Mutating a nanobody against a PaaI family thioesterase

The starting design is a nanobody (VHH) modelled against a PaaI family thioesterase from Acidobacteriota. Its CDR3 lies across target helices and an adjoining loop, while CDR1, CDR2 and a framework tyrosine gather near a target arginine. All structures and binding changes described here are computational predictions, not laboratory observations.

Target sequence: MEGTIMNDLKEKALEIFRRVPYINLLQMELIEVKPGAATLELKIRDELKQPQGLLHGGAISSLIDTATAFAAATMLENGENAFTSNLTVHFLRSVKEGKVICKAKVIKSGKRLITVSADVLNESDELVATSLTSYSRN

Starting nanobody: EVQLQASGGGLVQPGGSLRLSCAASGITISSYSMSWYRQAPGKQREVVATILSSGSTQYQDSVEGRFTISRDMAKNTVYLQMNSLKPEDTAVYFCNALNLFNINDNYWGQGTQVTVSS

Structure prediction before any mutation:
């Protein structure tokens, strides 16, 4: 039962990944999705770097926004939507090459707001950024 | 309840045309990514064409240039115009509605049979 539910969620998320132009523009990849959580990764490409050669904070923020959206979406009922109301990112470590992994986890799924934390890690499992994001459900 | 009613299938000769319709109730199609899928006997279901809520379209390589997905918001209906039909297009065609903002909000219609044979 749980394994079947997890496979179903990943298949649904992959259909969304295939269809959303922004996800494909950044080439974000889905690693895992489960109730209340999502893990995405992003390979660092020259187009995603700021002028000093480091991964742009906007790219990191985009990865966080996408991962937390998938985590929040697992909490929604049919016909509901959730939209980002706040995105707060603390940038803690620069990263130059390789890839980053974003792990998003729902902290609370309230009636009006879903609160999601996310950590972004480099390939050495060091914390690159951390965030708290809120979604308005309607 | 949400219903997606697909229709317009039939038997046609190679080179012929068909227009499939998917009438939706219980949802507003402008809020969904609408797709046509097909499944041939013994094969897995595959996406053929998609129209996003923005109106942007996406096509499988094998049908691009021959098939056109469109929608009529007033009738809450999605269409697939299929031209230059080939035997390999023979399949059951299904309509799908997927909310790109809600992973749990996904609906499938009953299929309509398309058969292309001489």

Numbering is sequential along each chain, not by an antibody scheme. The binder's Ser33, Ser35, Tyr37 and Asn96 hydrogen-bond to target Arg19. Binder Leu98, Leu100 and Ile103 rest against the helices, and Asn99, Asn102, Asn104 and Asp105 hydrogen-bond along the target loop from Leu76 to Asn81. Each mutant is made from, and compared with, the best design so far, called the template.

I103D is predicted to bind far more weakly. Binder Ile103 nestles among target Leu9, Lys12, Ala13, Ile16, Ala73 and Thr74, and with aspartate the nanobody cannot be placed reliably. Burying a charge in this largely nonpolar pocket is probably costly.

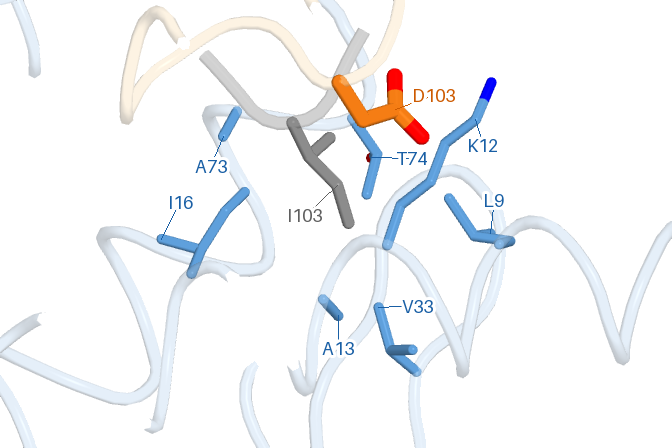
I103D among target Leu9, Lys12, Ile16, Ala73 and Thr74, with the old side chain gray, the new one orange and target residues blue. In every panel, a dashed line is a polar contact in that particular model; some don't hold up in repeat predictions, and the text doesn't count them.

S33N/Y107F underperforms in silico by a wide margin. Binder Ser33 hydrogen-bonds to target Arg19, while Tyr107 only grazes target Asn78. The mutant's position is uncertain. The longer asparagine may fit poorly beside the arginine, but either mutation could be responsible.

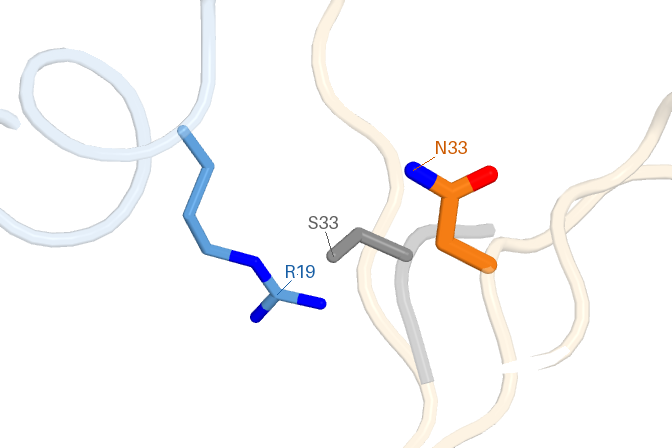
S33N beside target Arg19.

Y32Q/L100A is predicted to bind worse. Binder Tyr32 in CDR1 has no lasting target contact, whereas Leu100 lies against target Ile16 and Arg19. No dependable complex emerges. Alanine would give up nonpolar contact, though the loss of the tyrosine may also matter.

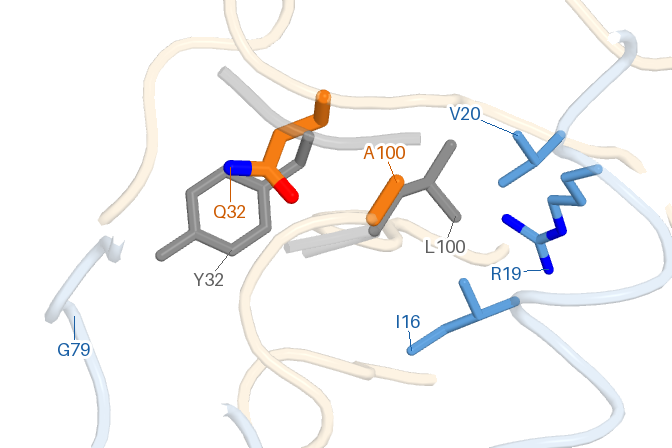
Y32Q/L100A with target Ile16, Arg19, Val20 and Gly79.

N96S/D105L is much inferior by the score. Binder Asn96 hydrogen-bonds to target Arg19, and Asp105 leans on target Asn78 while bonding to the backbone of Gly79. The mutant has no clear binding mode. Serine may be too short for the first bond, and a leucine side chain cannot make the second.

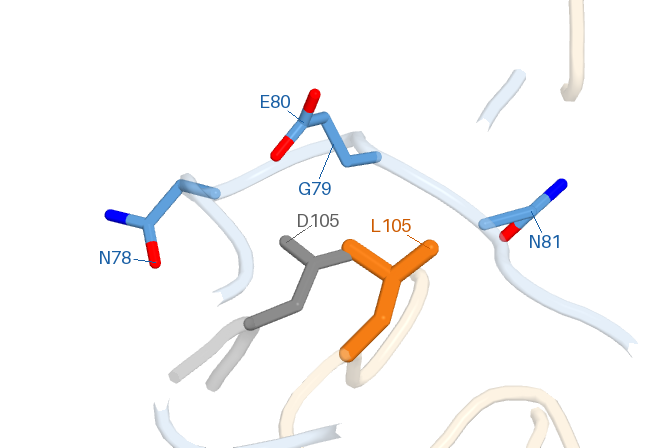
D105L along the target loop from Asn78 to Asn81.

S53P is predicted to bind more tightly and becomes the template. Neither serine nor proline at this CDR2 position touches the target consistently, so contacts do not explain the gain. Proline restricts the backbone and might steady a useful loop shape.

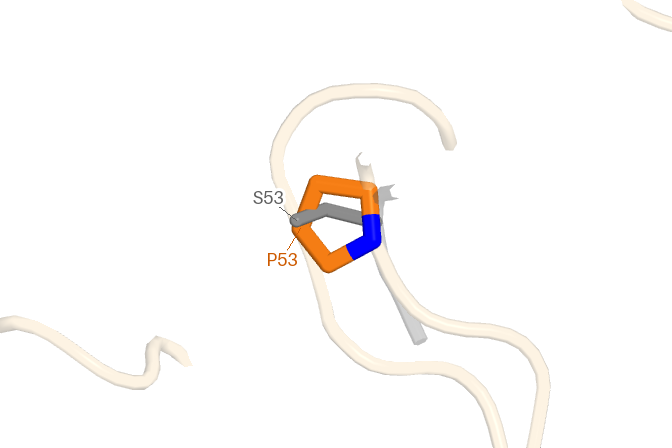
S53P, with no target residue near enough to draw.

N104M is predicted to be harmful. Binder Asn104 hydrogen-bonds to the backbone of target Leu76, whereas methionine only brushes target Leu9, Lys12, Ala73, Leu76 and Asn78. Such loose contact apparently fails to repay the lost bond.

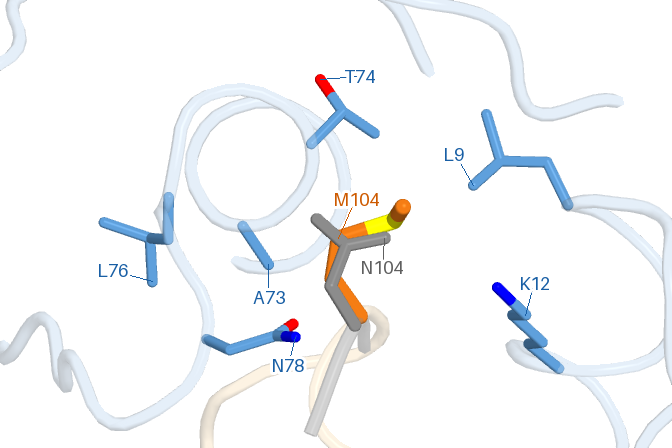
N104M near target Leu9, Lys12, Ala73, Leu76 and Asn78.

T50I/F101E underperforms the template in silico. In CDR2, isoleucine sits more firmly against target Arg19 than threonine does. In CDR3, however, Phe101 rests on target Phe83, and glutamate only skims that residue and target Ala73, Leu76 and Asn81. Losing the aromatic contact may outweigh any gain, though the two effects cannot be separated.

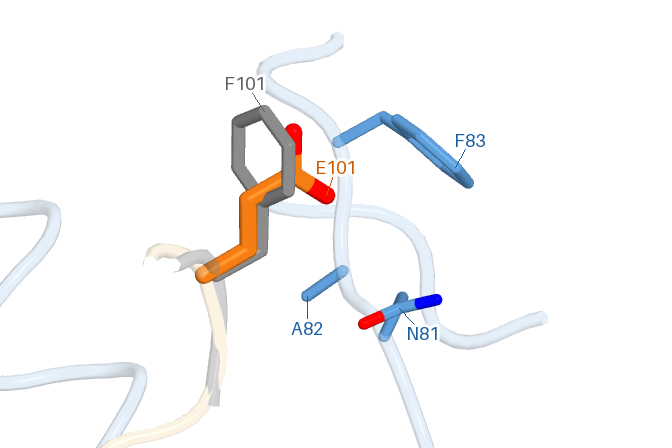
F101E beside target Asn81, Ala82 and Phe83.

N104M/N106D is superior by the score, and both mutations join S53P in the template. Binder Asn106 has no regular partner, but Asp106 forms a salt bridge with target Lys12. Met104 trades the bond to target Leu76 for contact with target Thr74. The binder's Ile103 backbone also gains a hydrogen bond to Lys12, and its Thr50 settles against target Arg19. Meanwhile, bonds from the binder's Ser33 backbone and Asn96 to Arg19, and from its Tyr37 to target Glu15, disappear. Since N104M alone is unfavorable, N106D appears to drive the gain in this pairing, plausibly through the salt bridge.

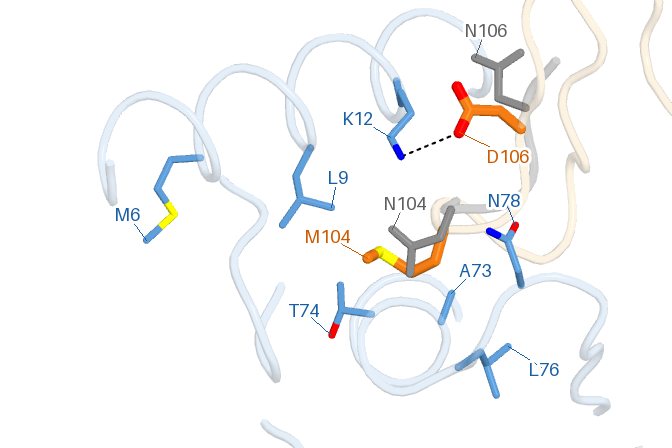
N104M/N106D with target Leu9, Lys12, Thr74 and Leu76.

With L100F, the nanobody is predicted to bind much worse. Binder Leu100 sits against target Ile16, and the phenylalanine version yields no trustworthy complex. Both side chains are hydrophobic, which suggests that the rigid ring is too bulky here.

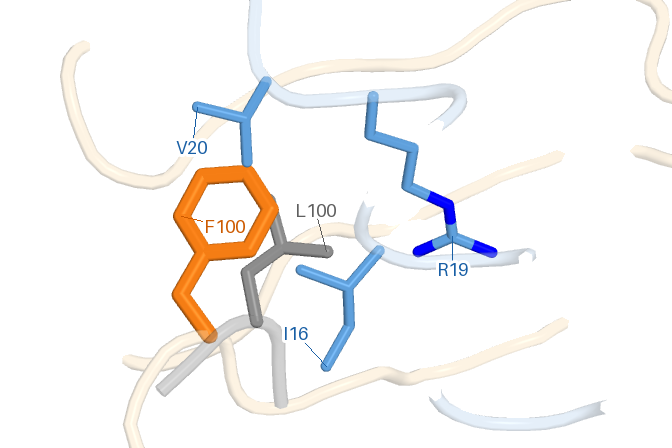
L100F beside target Ile16, Arg19 and Val20.

N99Q is predicted to be very harmful. Binder Asn99 hydrogen-bonds to target Asn81, and the mutant's placement is unresolved. Glutamine carries the same amide one carbon farther out, so reach seems to matter.

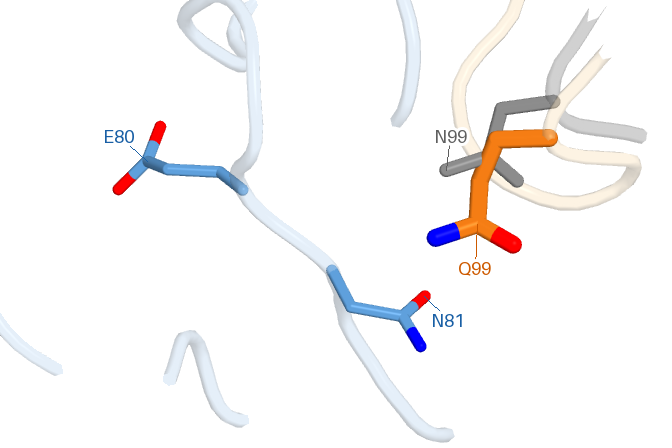
N99Q next to target Glu80 and Asn81.

Q58R/I103G is predicted to bind much more weakly. Binder Gln58 in CDR2 touches target Arg19 and bonds to its backbone, while Ile103 fills the pocket between the helices. The mutant cannot be positioned with confidence. Glycine would empty the pocket and arginine would bring like charges together, and either could explain the drop.

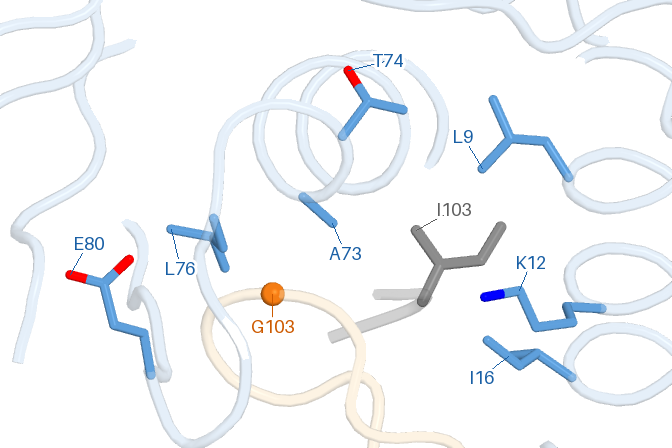
I103G, overlaid on the template's pose, among target Leu9, Lys12, Ile16, Ala73 and Thr74.

L100M/F101Y is predicted to be harmless but no real improvement, so the template stays. Methionine keeps the leucine's contact with target Ile16 and also reaches target Arg19. Tyrosine, like phenylalanine, lightly touches target Ala73, Leu76 and Asn81. A flexible nonpolar chain seems acceptable at binder position 100.

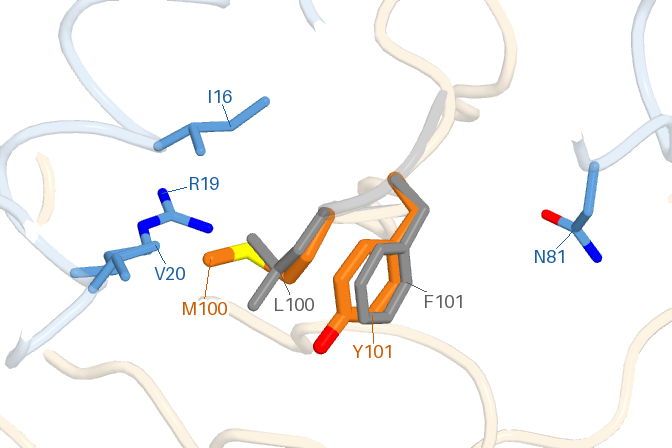
L100M/F101Y with target Ile16, Arg19, Val20 and Asn81.

By the score, L98I is far inferior. In the template, Leu98 only grazes target Lys12, Glu15, Ile16 and Arg19, and isoleucine presses closer to Glu15 and Arg19. Binder Tyr37 regains its bond to Glu15 and Leu52 meets target Pro21, but the Ile103 backbone loses its bond to Lys12. Branching next to the backbone may shift CDR3, though the contacts do not readily explain so large a drop.

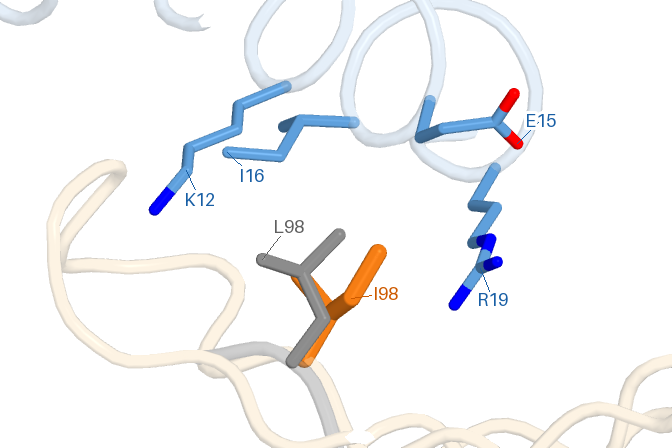
L98I near target Lys12, Glu15, Ile16 and Arg19.

S35R/D105S underperforms severely in silico. Binder Ser35 hydrogen-bonds to target Arg19, and Asp105 holds the target loop at Asn78 and Gly79. No reliable arrangement is found for the mutant. The new arginine could crowd and repel Arg19, while serine may fall short of the loop.

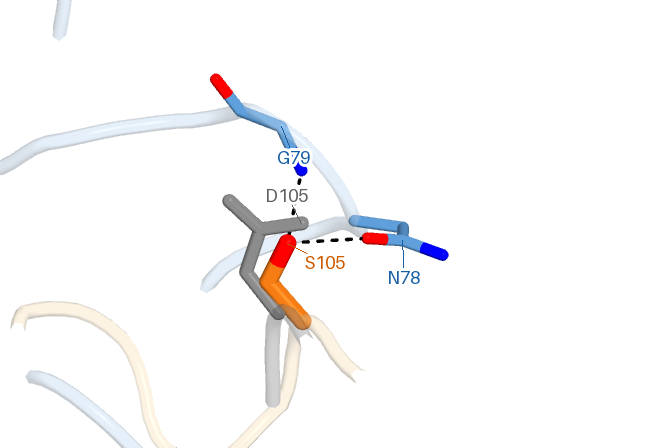
D105S beside target Asn78 and Gly79.

L100D/Y107L is predicted to bind far worse. Binder Leu100 covers target Ile16, while Tyr107 has only glancing contact with target Asn78 and Gly79. How the mutant sits is unclear. A carboxylate facing Ile16 is a likely liability, although Y107L may contribute.

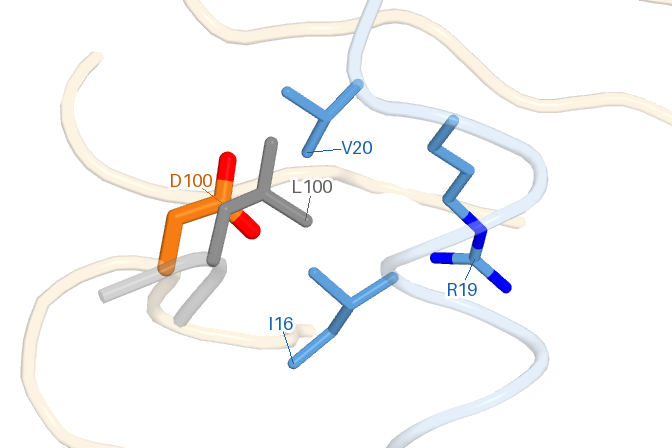
L100D, overlaid on the template's pose, with target Ile16, Arg19 and Val20.

The L98V/Y107E pair is predicted to be strongly harmful. Valine rests on target Arg19, and glutamate loses the tyrosine's light touch on the target loop. Binder Tyr37 and Asn96 regain bonds to target Glu15 and Arg19 respectively, but binder Gln58 no longer lies against Arg19. As with L98I, the bond from the Ile103 backbone to target Lys12 is lost, hinting that leucine helps position CDR3, though Y107E may share the blame.

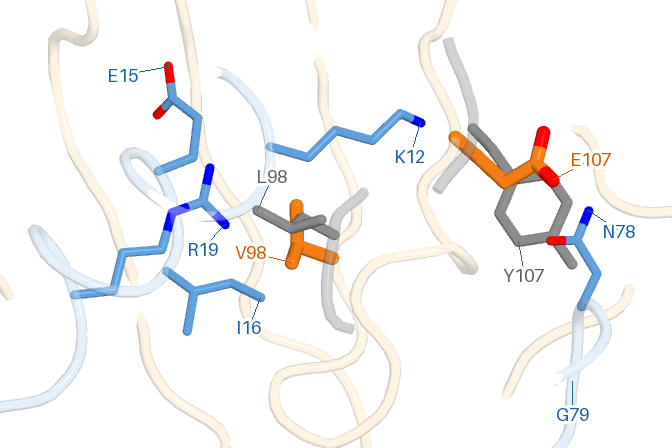
L98V/Y107E with target Lys12, Glu15, Arg19, Asn78 and Gly79.

S56G/F101Y outperforms the template in silico, and both mutations are kept. Binder position 56 in CDR2 has no stable target contact before or after. Tyr101 still brushes target Ala73 and Leu76, but not Asn81. Elsewhere, binder Asp106 adds close contact with target Lys12, and Gln58 loses its bond to the backbone of target Arg19. These shifts offer no clear explanation, and neither mutation is tested alone.

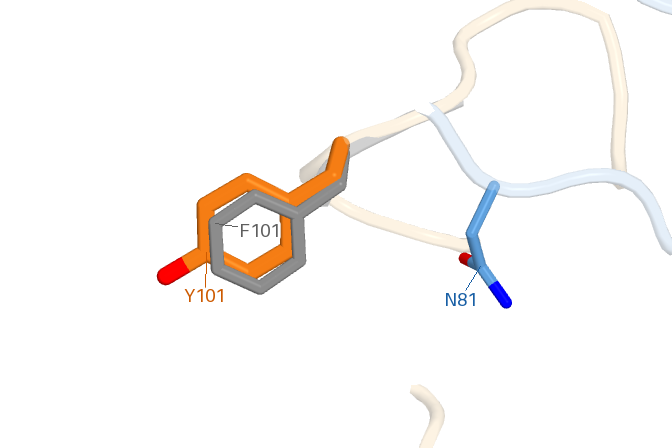
F101Y near target Asn81.

The best design overall is S53P/S56G/F101Y/N104M/N106D, which is predicted to bind far more tightly than the start and has a confidently modelled interface.

Final nanobody: EVQLQASGGGLVQPGGSLRLSCAASGITISSYSMSWYRQAPGKQREVVATILPSGGTQYQDSVEGRFTISRDMAKNTVYLQMNSLKPEDTAVYFCNALNLYNIMDDYWGQGTQVTVSS

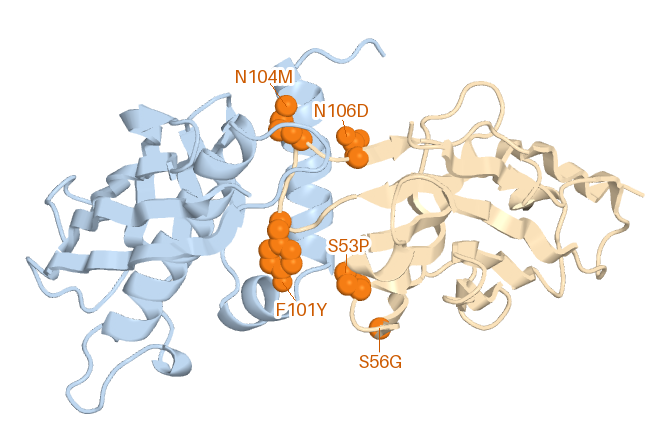
The final complex, with the target pale blue, the binder pale orange and side chains that differ from the start as orange spheres.

The predictions favor a binder that fills the pocket between the target helices with a hydrophobic side chain, here Ile103, and covers target Ile16 with leucine or perhaps methionine at position 100. Along the target loop they favor keeping the short hydrogen-bonding residues Asn99, Asp105 and the unvaried Asn102. Around target Arg19 they favor neutral polar partners, namely binder Ser33, Ser35 and Tyr37. Aspartate at binder position 106 adds a salt bridge to target Lys12, and Met104 is favored only in its company. Proline suits position 53, as does Gly56 together with Tyr101, for reasons the contacts leave open.

The predictions argue against an acidic residue at binder position 103, phenylalanine at 100, a longer amide at 99 and even a conservative replacement of Leu98. With less certainty, because the mutations come in pairs, they also argue against shrinking 100 or 103, making 100 or 101 acidic, and placing arginine near target Arg19.